Nanobody substitutions against the quinol monooxygenase YgiN

This site on YgiN from Chitinophagaceae posed a mixed chemical problem. A binder had to cover aromatic side chains and an exposed, largely nonpolar stretch of loop and strand, while accommodating nearby lysines and backbone groups that need polar partners. All structures and binding effects described here were inferred by computation, and none was observed experimentally.

Target sequence: MKKVLVRYKVKADKVTENETLVKEVYKQLNENKIDGFHYCTFKLGDGVSFVHIAFADTEEANTAFSNLPAFKNFQANIKDRCEELPVASPVTIIGSSDFQVI

Starting nanobody: QVQLQESGGGLVQAGGSLRLSCAASGNTSGIDIMGWYRQAPGKEREFVAGILDGKTNYADSVKGRFTISRDNAKNTVYLQMNSLKPEDTAVYYCAALDLSLWDQYWGQGTQVTVSS

The two are predicted to dock like this:
Amino acid sequence: MKKVLVRYKVKADKVTENETLVKEVYKQLNENKIDGFHYCTFKLGDGVSFVHIAFADTEEANTAFSNLPAFKNFQANIKDRCEELPVASPVTIIGSSDFQVI
Amino acid sequence: QVQLQESGGGLVQAGGSLRLSCAASGNTSGIDIMGWYRQAPGKEREFVAGILDGKTNYADSVKGRFTISRDNAKNTVYLQMNSLKPEDTAVYYCAALDLSLWDQYWGQGTQVTVSS
């Protein structure tokens, strides 16, 4: 259904704010699991770039995610936090395996 | 539901210029970032330029040569391409990113061919 990879770079003085907003999204997702929605966020080694990967199996999962208050808060001022605006990359899944997230 | 239509592609000699246009129509609420991608034969589609509220970003390969701009009243984005090189030959796609969904829409593409 949806398979999106998005990369952006935040202003150095906005990194902590961006991480706090992202963590709040994961708090809500962990409290209220959305069936068929898969989400992962990385901060890259430069300390200022972020990658989000979002897969939604259904339209309902996608809508539920977009309506999370924490996600709306994260998106509200993202332009002002960014040194480089978000760029969506076309992707094809080649494979996956288990990995430990924590 | 949003439709993106590119225009302005064509054949140009190296060192020349072209200006691409992309008009957005249909349900344009929720379009945040507009931009351009390109795909050369046998290569993956790659980011070229993006714009939101006057803020711009460019791929390294086009910085200083390409300029993106947007006319919000017309829901139209432009790509001014100067100092064109044969390596710029590609199909150029207009794109719109909806930040509320992390979702991207595509135009049908316009061919740009730069002869040496």

Residues are numbered sequentially along each chain, not by an antibody scheme, and every substitution was in the binder. At the start, the binder's CDR3 loop placed Trp102 among the target's aromatic residues, CDR2 lay against target Lys79 and Leu85, and the framework met the target strand from Val87 to Pro90.

Round 1. Threonine went in place of Ile51 in CDR2, and glycine in place of Ser100 in CDR3. Ile51 had only grazed target Leu85, as had Ser100 target Ser66 and Phe71. The predicted effect was positive, and both substitutions were carried forward. The new residues made the same faint contacts, which left the gain unexplained and attributable to neither alone.

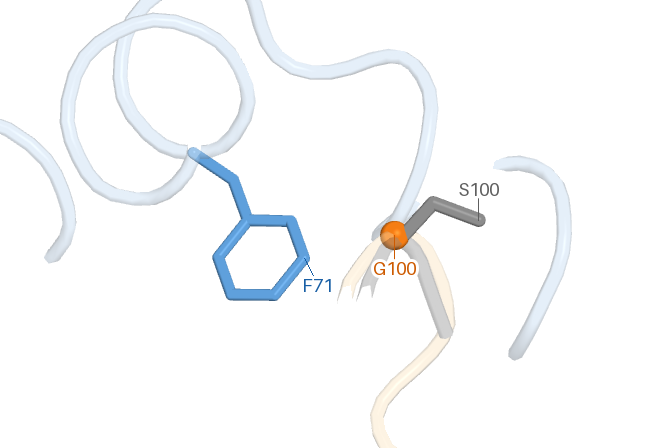
Glycine in place of binder Ser100 near target Phe71, with the old side chain gray, the new one orange and target residues blue. Throughout, dashed lines are the polar contacts of just the one model drawn; the text goes by what most predictions agree on, which may be fewer bonds.

Round 2. Tyrosine was tried in place of Leu52, which rested on target Lys79. The result was a large predicted loss. Tyr52 packed on target Lys79 and Leu85 and hydrogen-bonded to the Lys79 backbone, while binder Lys55 gained a salt bridge to target Asp80. However, binder Ile33 moved off target Pro86, and framework Tyr37 and Phe47 lost contacts with target Ala88 and Val87. The ring may have suited this spot poorly enough to shift the binder.

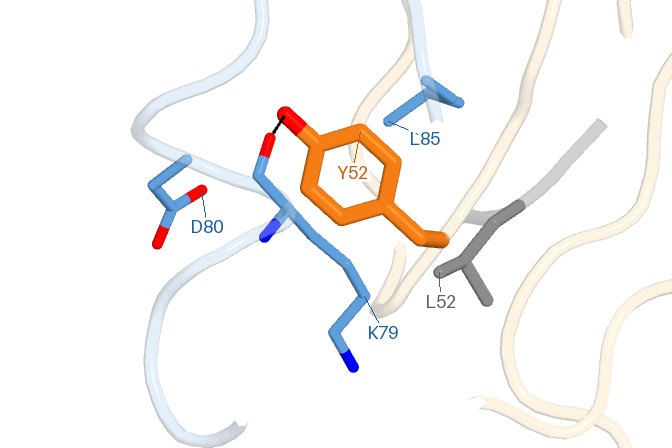
Tyrosine in place of binder Leu52, with target Lys79, Asp80 and Leu85.

Round 3. This round put glutamate in place of Ile33 and isoleucine in place of Trp102. Ile33, in CDR1, had packed on target Pro86. Trp102 had touched target Val6, Tyr39, His52, Phe65, Phe71, Phe74, Gln75 and Pro86, and hydrogen-bonded to Tyr39. The pair was predicted to weaken binding greatly, and no reliable pose emerged. Either the charge on a nonpolar surface or the missing indole could have been responsible.

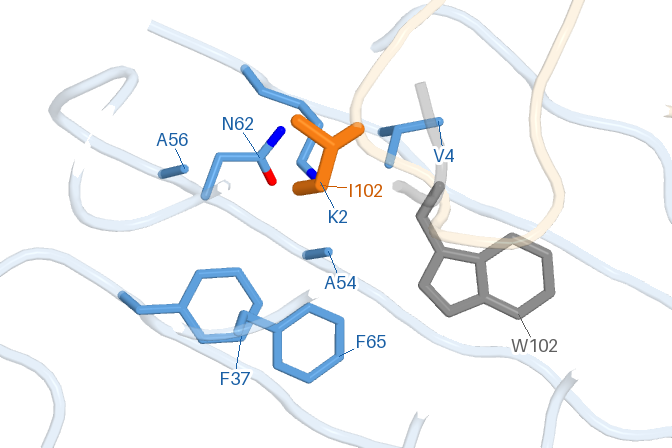
Isoleucine in place of binder Trp102, overlaid on the earlier design's pose, with target Lys2, Val4, Phe37, Ala54, Ala56, Asn62 and Phe65.

Round 4. Glycine went in place of Leu101, which packed on target Ser66 and hydrogen-bonded through its backbone to target Lys2. This brought a predicted gain and was kept. The backbone bond survived, and binder Asp103 acquired a salt bridge to target Lys2 and a hydrogen bond to target Asn62, although binder Leu97 left target Pro86. Removing the side chain probably let the loop settle where the aspartate could reach its partners.

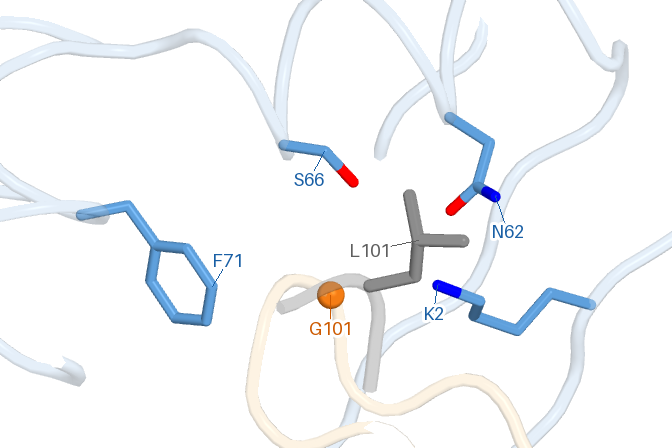
Glycine in place of binder Leu101, with target Lys2, Asn62, Ser66 and Phe71.

Round 5. Leucine was tried in place of Gln104, a CDR3 residue lying on target Ala88. Predicted binding was essentially unchanged, and glutamine stayed. Leucine made the same contact, suggesting that this small patch offered little reward for a more hydrophobic partner.

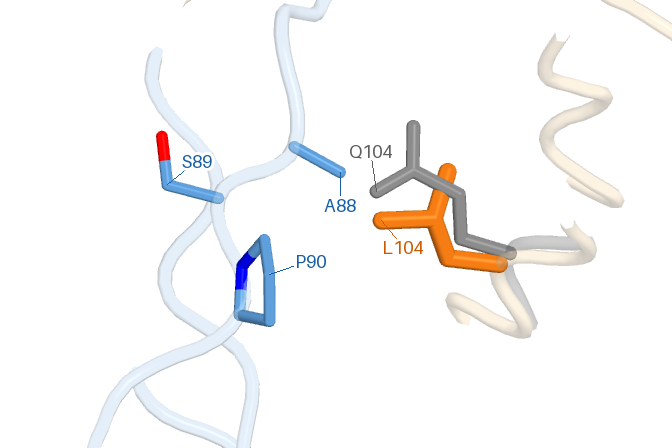
Leucine in place of binder Gln104, with target Ala88, Ser89 and Pro90.

Round 6. Arginine went in place of Lys55, which packed on target Leu85, hydrogen-bonded to the backbone of target Cys82 and sat near the like charge of target Lys11. The predicted effect was neutral, so the substitution was not adopted. Arg55 kept the packing and the bond, and added a bond to the target's Lys79 backbone. Binder Asp53 stopped packing on Lys79, perhaps offsetting that addition.

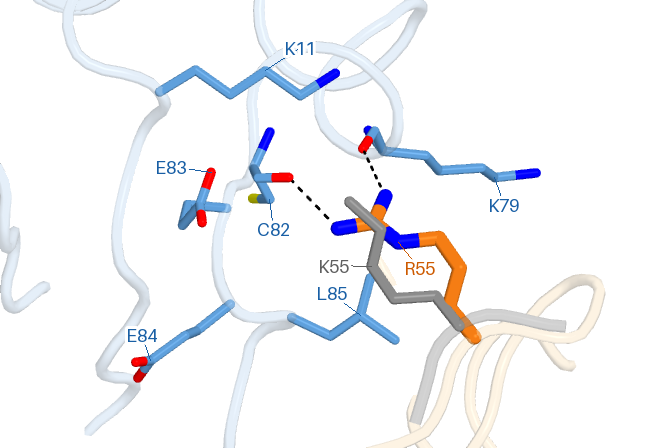
Arginine in place of binder Lys55, with target Lys11, Lys79, Cys82, Glu83, Glu84 and Leu85.

Round 7. Tyrosine in place of Leu52 was paired with glutamine in place of Gly100. The leucine had packed on target Lys79 and Leu85, and the glycine had brushed target Ser66, Phe71 and Gln75. Together they were predicted to weaken binding. Both new residues touched the same partners as before, so the contacts gave no explanation, though round 2 cast suspicion on the tyrosine.

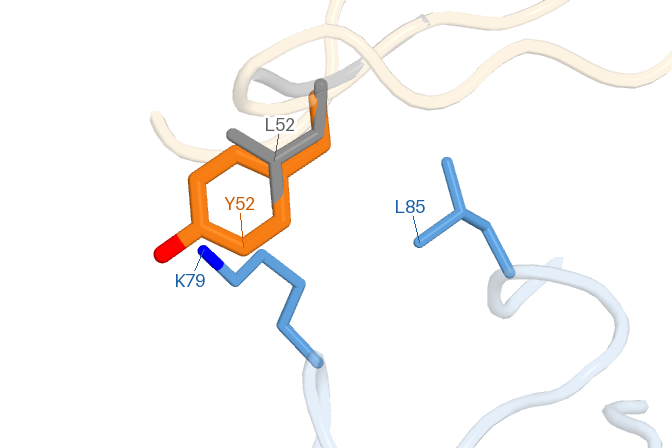
Tyrosine in place of binder Leu52, with target Lys79 and Leu85.

Round 8. The substitutions were isoleucine in place of Leu52, which lay on target Lys79 and Leu85, and aspartate in place of Asn57, a CDR2 residue skimming target Leu85 and Val87. A large predicted loss followed. Ile52 kept both partners, while Asp57 grazed only Leu85. Branching nearer the backbone at 52 or a charge beside nonpolar residues might have been costly, but the two could not be separated.

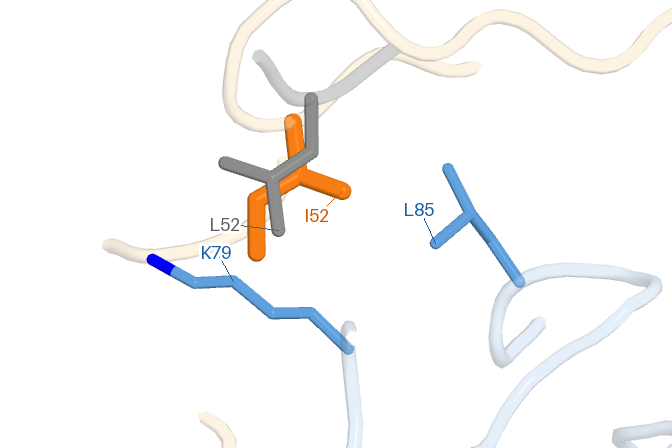
Isoleucine in place of binder Leu52, with target Lys79 and Leu85.

Round 9. Asparagine went in place of Trp102, whose indole hydrogen-bonded to target Tyr39 and packed on it and on target Val6, His52, Phe65, Phe71, Phe74 and Pro86. The predicted effect was strongly negative, and the complex could not be modelled with confidence. This single substitution pointed to the tryptophan as an anchor. Neither a small amide nor the isoleucine of round 3 seemed able to fill a pocket suited to a broad ring.

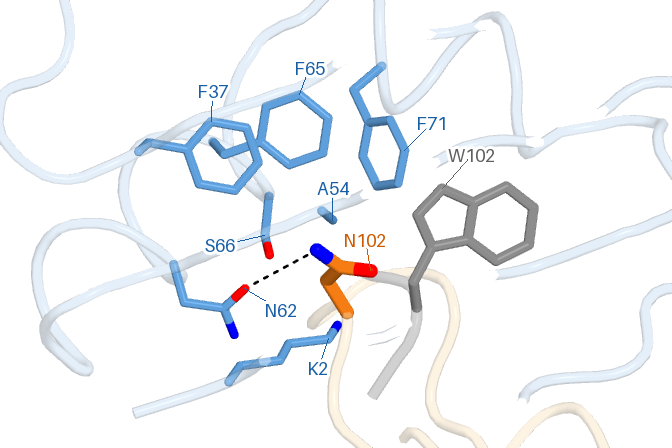
Asparagine in place of binder Trp102, with target Lys2, Phe37, Ala54, Asn62, Phe65, Ser66 and Phe71.

Round 10. Lysine in place of Ile33 came with proline in place of Asp53. Ile33 had covered target Pro86, and Asp53 had packed on and formed a salt bridge with target Lys79. The pair was predicted to weaken binding severely and gave no dependable pose. Plausible causes included the charge at 33, the removal of the acid and proline's constraint on the CDR2 backbone.

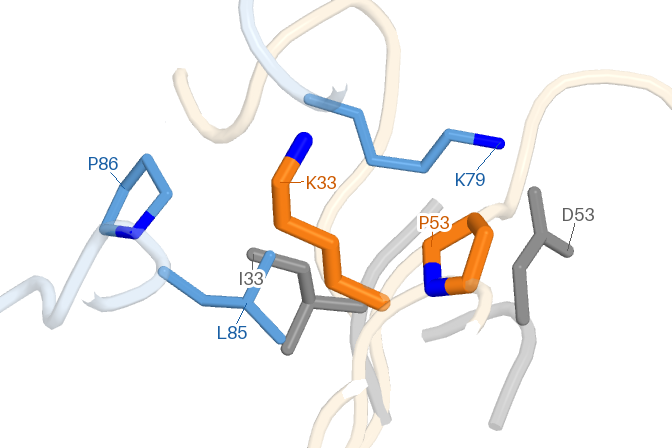
Lysine and proline in place of binder Ile33 and Asp53, overlaid on the earlier design's pose, with target Lys79, Leu85 and Pro86.

Round 11. Leucine went in place of Ile33, on target Pro86, and glutamate in place of Gly100, lightly touching target Ser66, Phe71 and Gln75. The predicted loss was large. Leu33 reached both target Leu85 and Pro86, Glu100 added no contacts, and binder Trp102 lost target Phe65. Position 33 may have needed isoleucine's particular shape, or the glutamate may have disturbed the loop carrying the tryptophan.

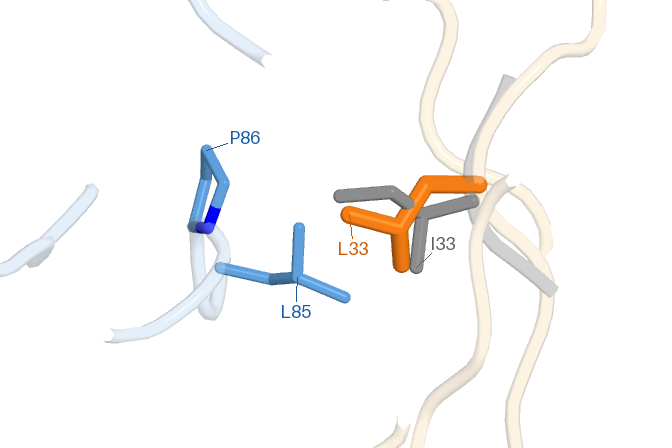
Leucine in place of binder Ile33, with target Leu85 and Pro86.

Round 12. Glutamate was tried in place of Asp53, which packed on target Lys79 and paired with its charge. Predicted binding barely moved, and aspartate was retained. Glu53 preserved both interactions, presumably because the flexible lysine could meet an acid of either length.

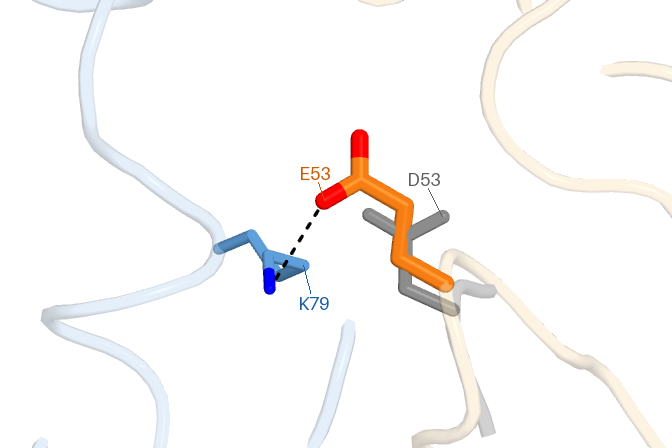
Glutamate in place of binder Asp53, with target Lys79.

Round 13. This round put isoleucine in place of Leu99, which packed on target Pro86, and arginine in place of Gly100, at the fringe of target Ser66, Phe71 and Gln75. The predicted effect was negative. Ile99 left Pro86 and merely grazed target Phe71, Gln75 and Ile78, while Arg100 found no new partner. Binder Leu97 regained target Pro86, but Trp102 lost target Phe65. Looser packing at 99 was one possible cause, and bulk at 100 another.

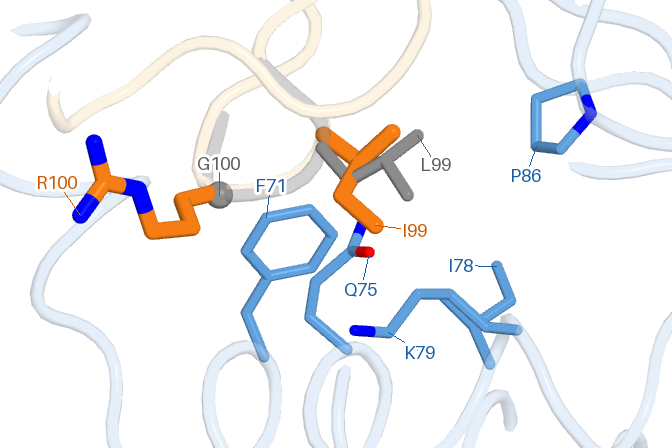
Isoleucine and arginine in place of binder Leu99 and Gly100, with target Phe71, Gln75, Ile78, Lys79 and Pro86.

Round 14. Phenylalanine went in place of Leu52, against target Lys79 and Leu85, and threonine in place of Gln104, against target Ala88. The outcome was a predicted loss. Phe52 kept both partners and binder Leu97 picked up target Pro86, but Thr104 only skimmed target Val4 and Ala88. Threonine's shorter reach, another ring at 52, or both could have accounted for it.

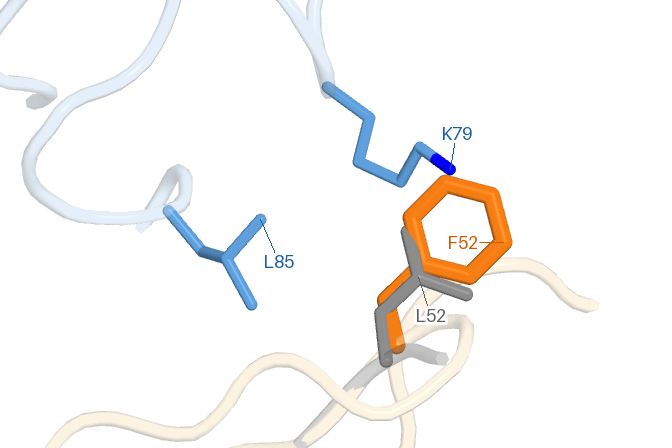
Phenylalanine in place of binder Leu52, with target Lys79 and Leu85.

Round 15. Tyrosine was tried in place of Leu97, a CDR3 residue packed on target Ala88. This was predicted to weaken binding substantially. Tyr97 still touched Ala88, so the contacts did not explain the loss, although a large ring may have crowded the space against the strand.

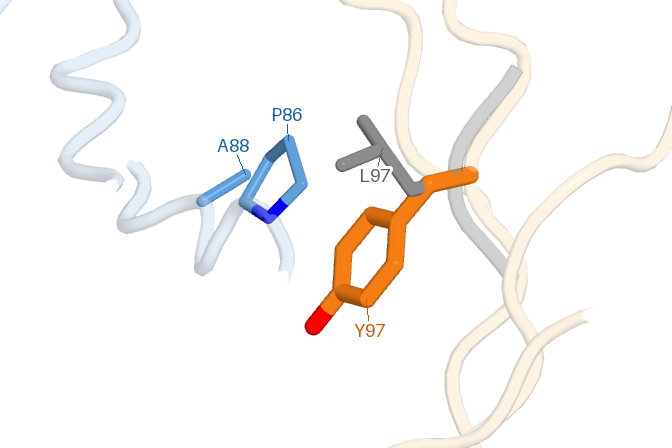
Tyrosine in place of binder Leu97, with target Pro86 and Ala88.

Round 16. Arginine in place of Lys55 was combined with phenylalanine in place of Leu99. Lys55 had contacted target Leu85 and the Cys82 backbone, near target Lys11, and Leu99 had rested on target Pro86. The pair was predicted to strengthen binding and was carried forward. Arg55 again bonded to the backbone of target Lys79 and Cys82, and Phe99 spanned target Ile78 and Pro86, though binder Asp53 and Trp102 lost packing on target Lys79 and Phe65 respectively. Since arginine alone had been neutral, the wider nonpolar coverage of Phe99 probably supplied the gain, possibly with arginine's help.

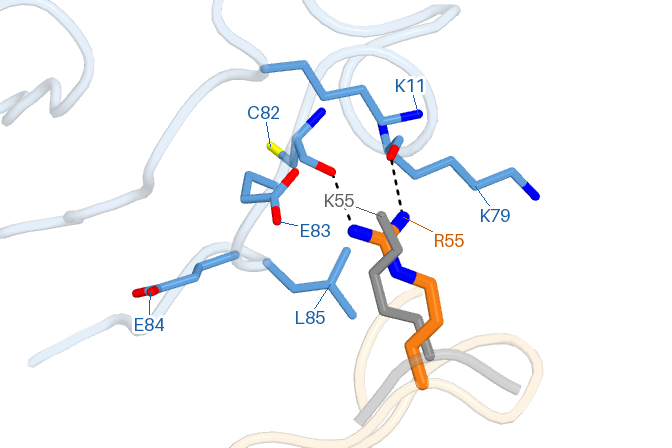
Arginine in place of binder Lys55, with target Lys11, Lys79, Cys82, Glu83, Glu84 and Leu85.

Round 17. Isoleucine went in place of Gly101, whose backbone bonded to target Lys2, and asparagine in place of Asp103, the partner of target Lys2 and Asn62. The predicted effect was sharply negative. Ile101 kept the backbone bond and packed on target Ser66, but Asn103 held no lasting contact. Binder Gly100 lost a backbone bond to target Ser66, and Trp102 left target Pro86 as Leu97 returned to it. Restoring bulk and removing the charge appeared to undo the arrangement from round 4, though their shares were unknown.

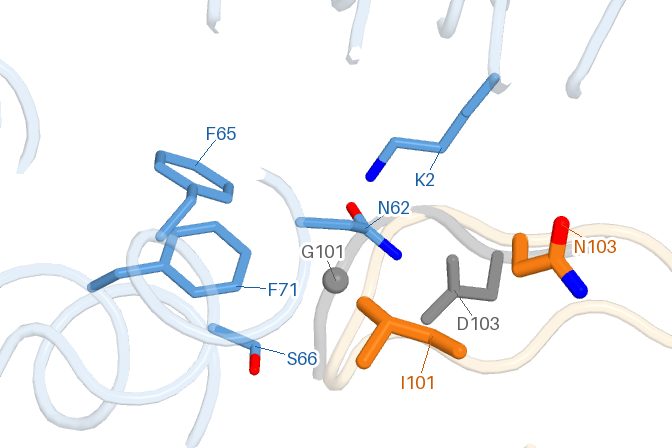
Isoleucine and asparagine in place of binder Gly101 and Asp103, with target Lys2, Asn62, Phe65, Ser66 and Phe71.

Round 18. Methionine went in place of both Leu52, which packed on target Lys79 and Leu85, and Asn57, which brushed target Leu85 and Val87. Compared with the best design so far, this was a predicted loss. Met52 kept its partners, Met57 packed on Leu85 and Val87, and binder Arg55 added a bond to the target's Glu83 backbone. These richer contacts did not explain the result, though ordering two flexible side chains may have carried a cost.

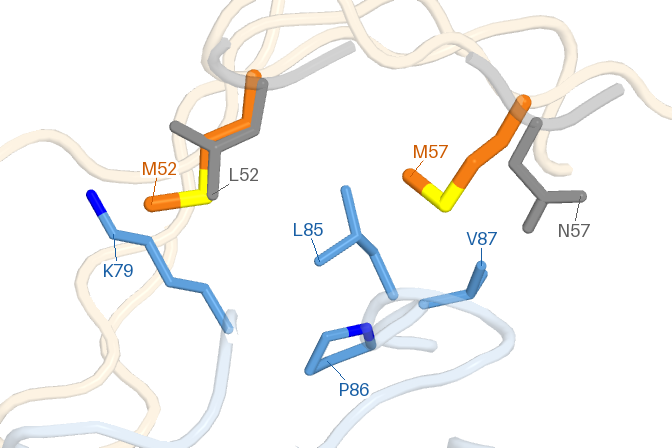
Methionine in place of binder Leu52 and Asn57, with target Lys79, Leu85, Pro86 and Val87.

The best design overall came from round 16 and carried Thr51, Arg55, Phe99, Gly100 and Gly101. It showed a large predicted gain over the starting nanobody, with a confidently modelled interface.

Final nanobody: QVQLQESGGGLVQAGGSLRLSCAASGNTSGIDIMGWYRQAPGKEREFVAGTLDGRTNYADSVKGRFTISRDNAKNTVYLQMNSLKPEDTAVYYCAALDFGGWDQYWGQGTQVTVSS

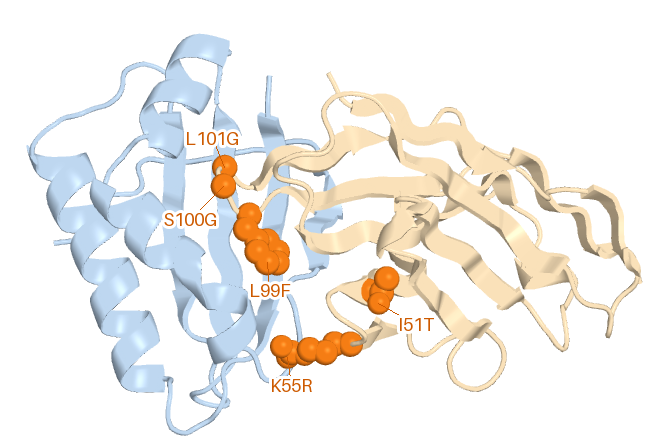
The whole final complex, with the target pale blue, the binder pale orange and side chains that differ from the start as orange spheres.

The predictions favored an interface built around tryptophan at binder position 102, packed into the target's aromatic pocket and hydrogen-bonded to target Tyr39. Beside it they favored phenylalanine at 99 across target Ile78 and Pro86, glycines at 100 and 101 with backbone bonds to target Ser66 and Lys2, and aspartate at 103 for target Lys2 and Asn62.

Along the target's loop and strand, the predictions favored medium aliphatic side chains: binder Ile33 on target Pro86, Leu52 on target Lys79 and Leu85, and Leu97 on target Ala88. Either acid served at 53 opposite target Lys79, lysine or arginine at 55, and glutamine or leucine at 104. Framework Tyr37, Phe47 and Trp106 covered target Ala88, Val87 and Pro90 but were never varied.

The clearest things to avoid, by these predictions, were a small residue at 102, tyrosine at 52 or 97, and a bulky side chain at 101. Replacing Ile33, Asn57 or Asp103, other replacements of Leu52, and long side chains at 100 also accompanied predicted losses, but only in paired substitutions, so those cautions were less certain.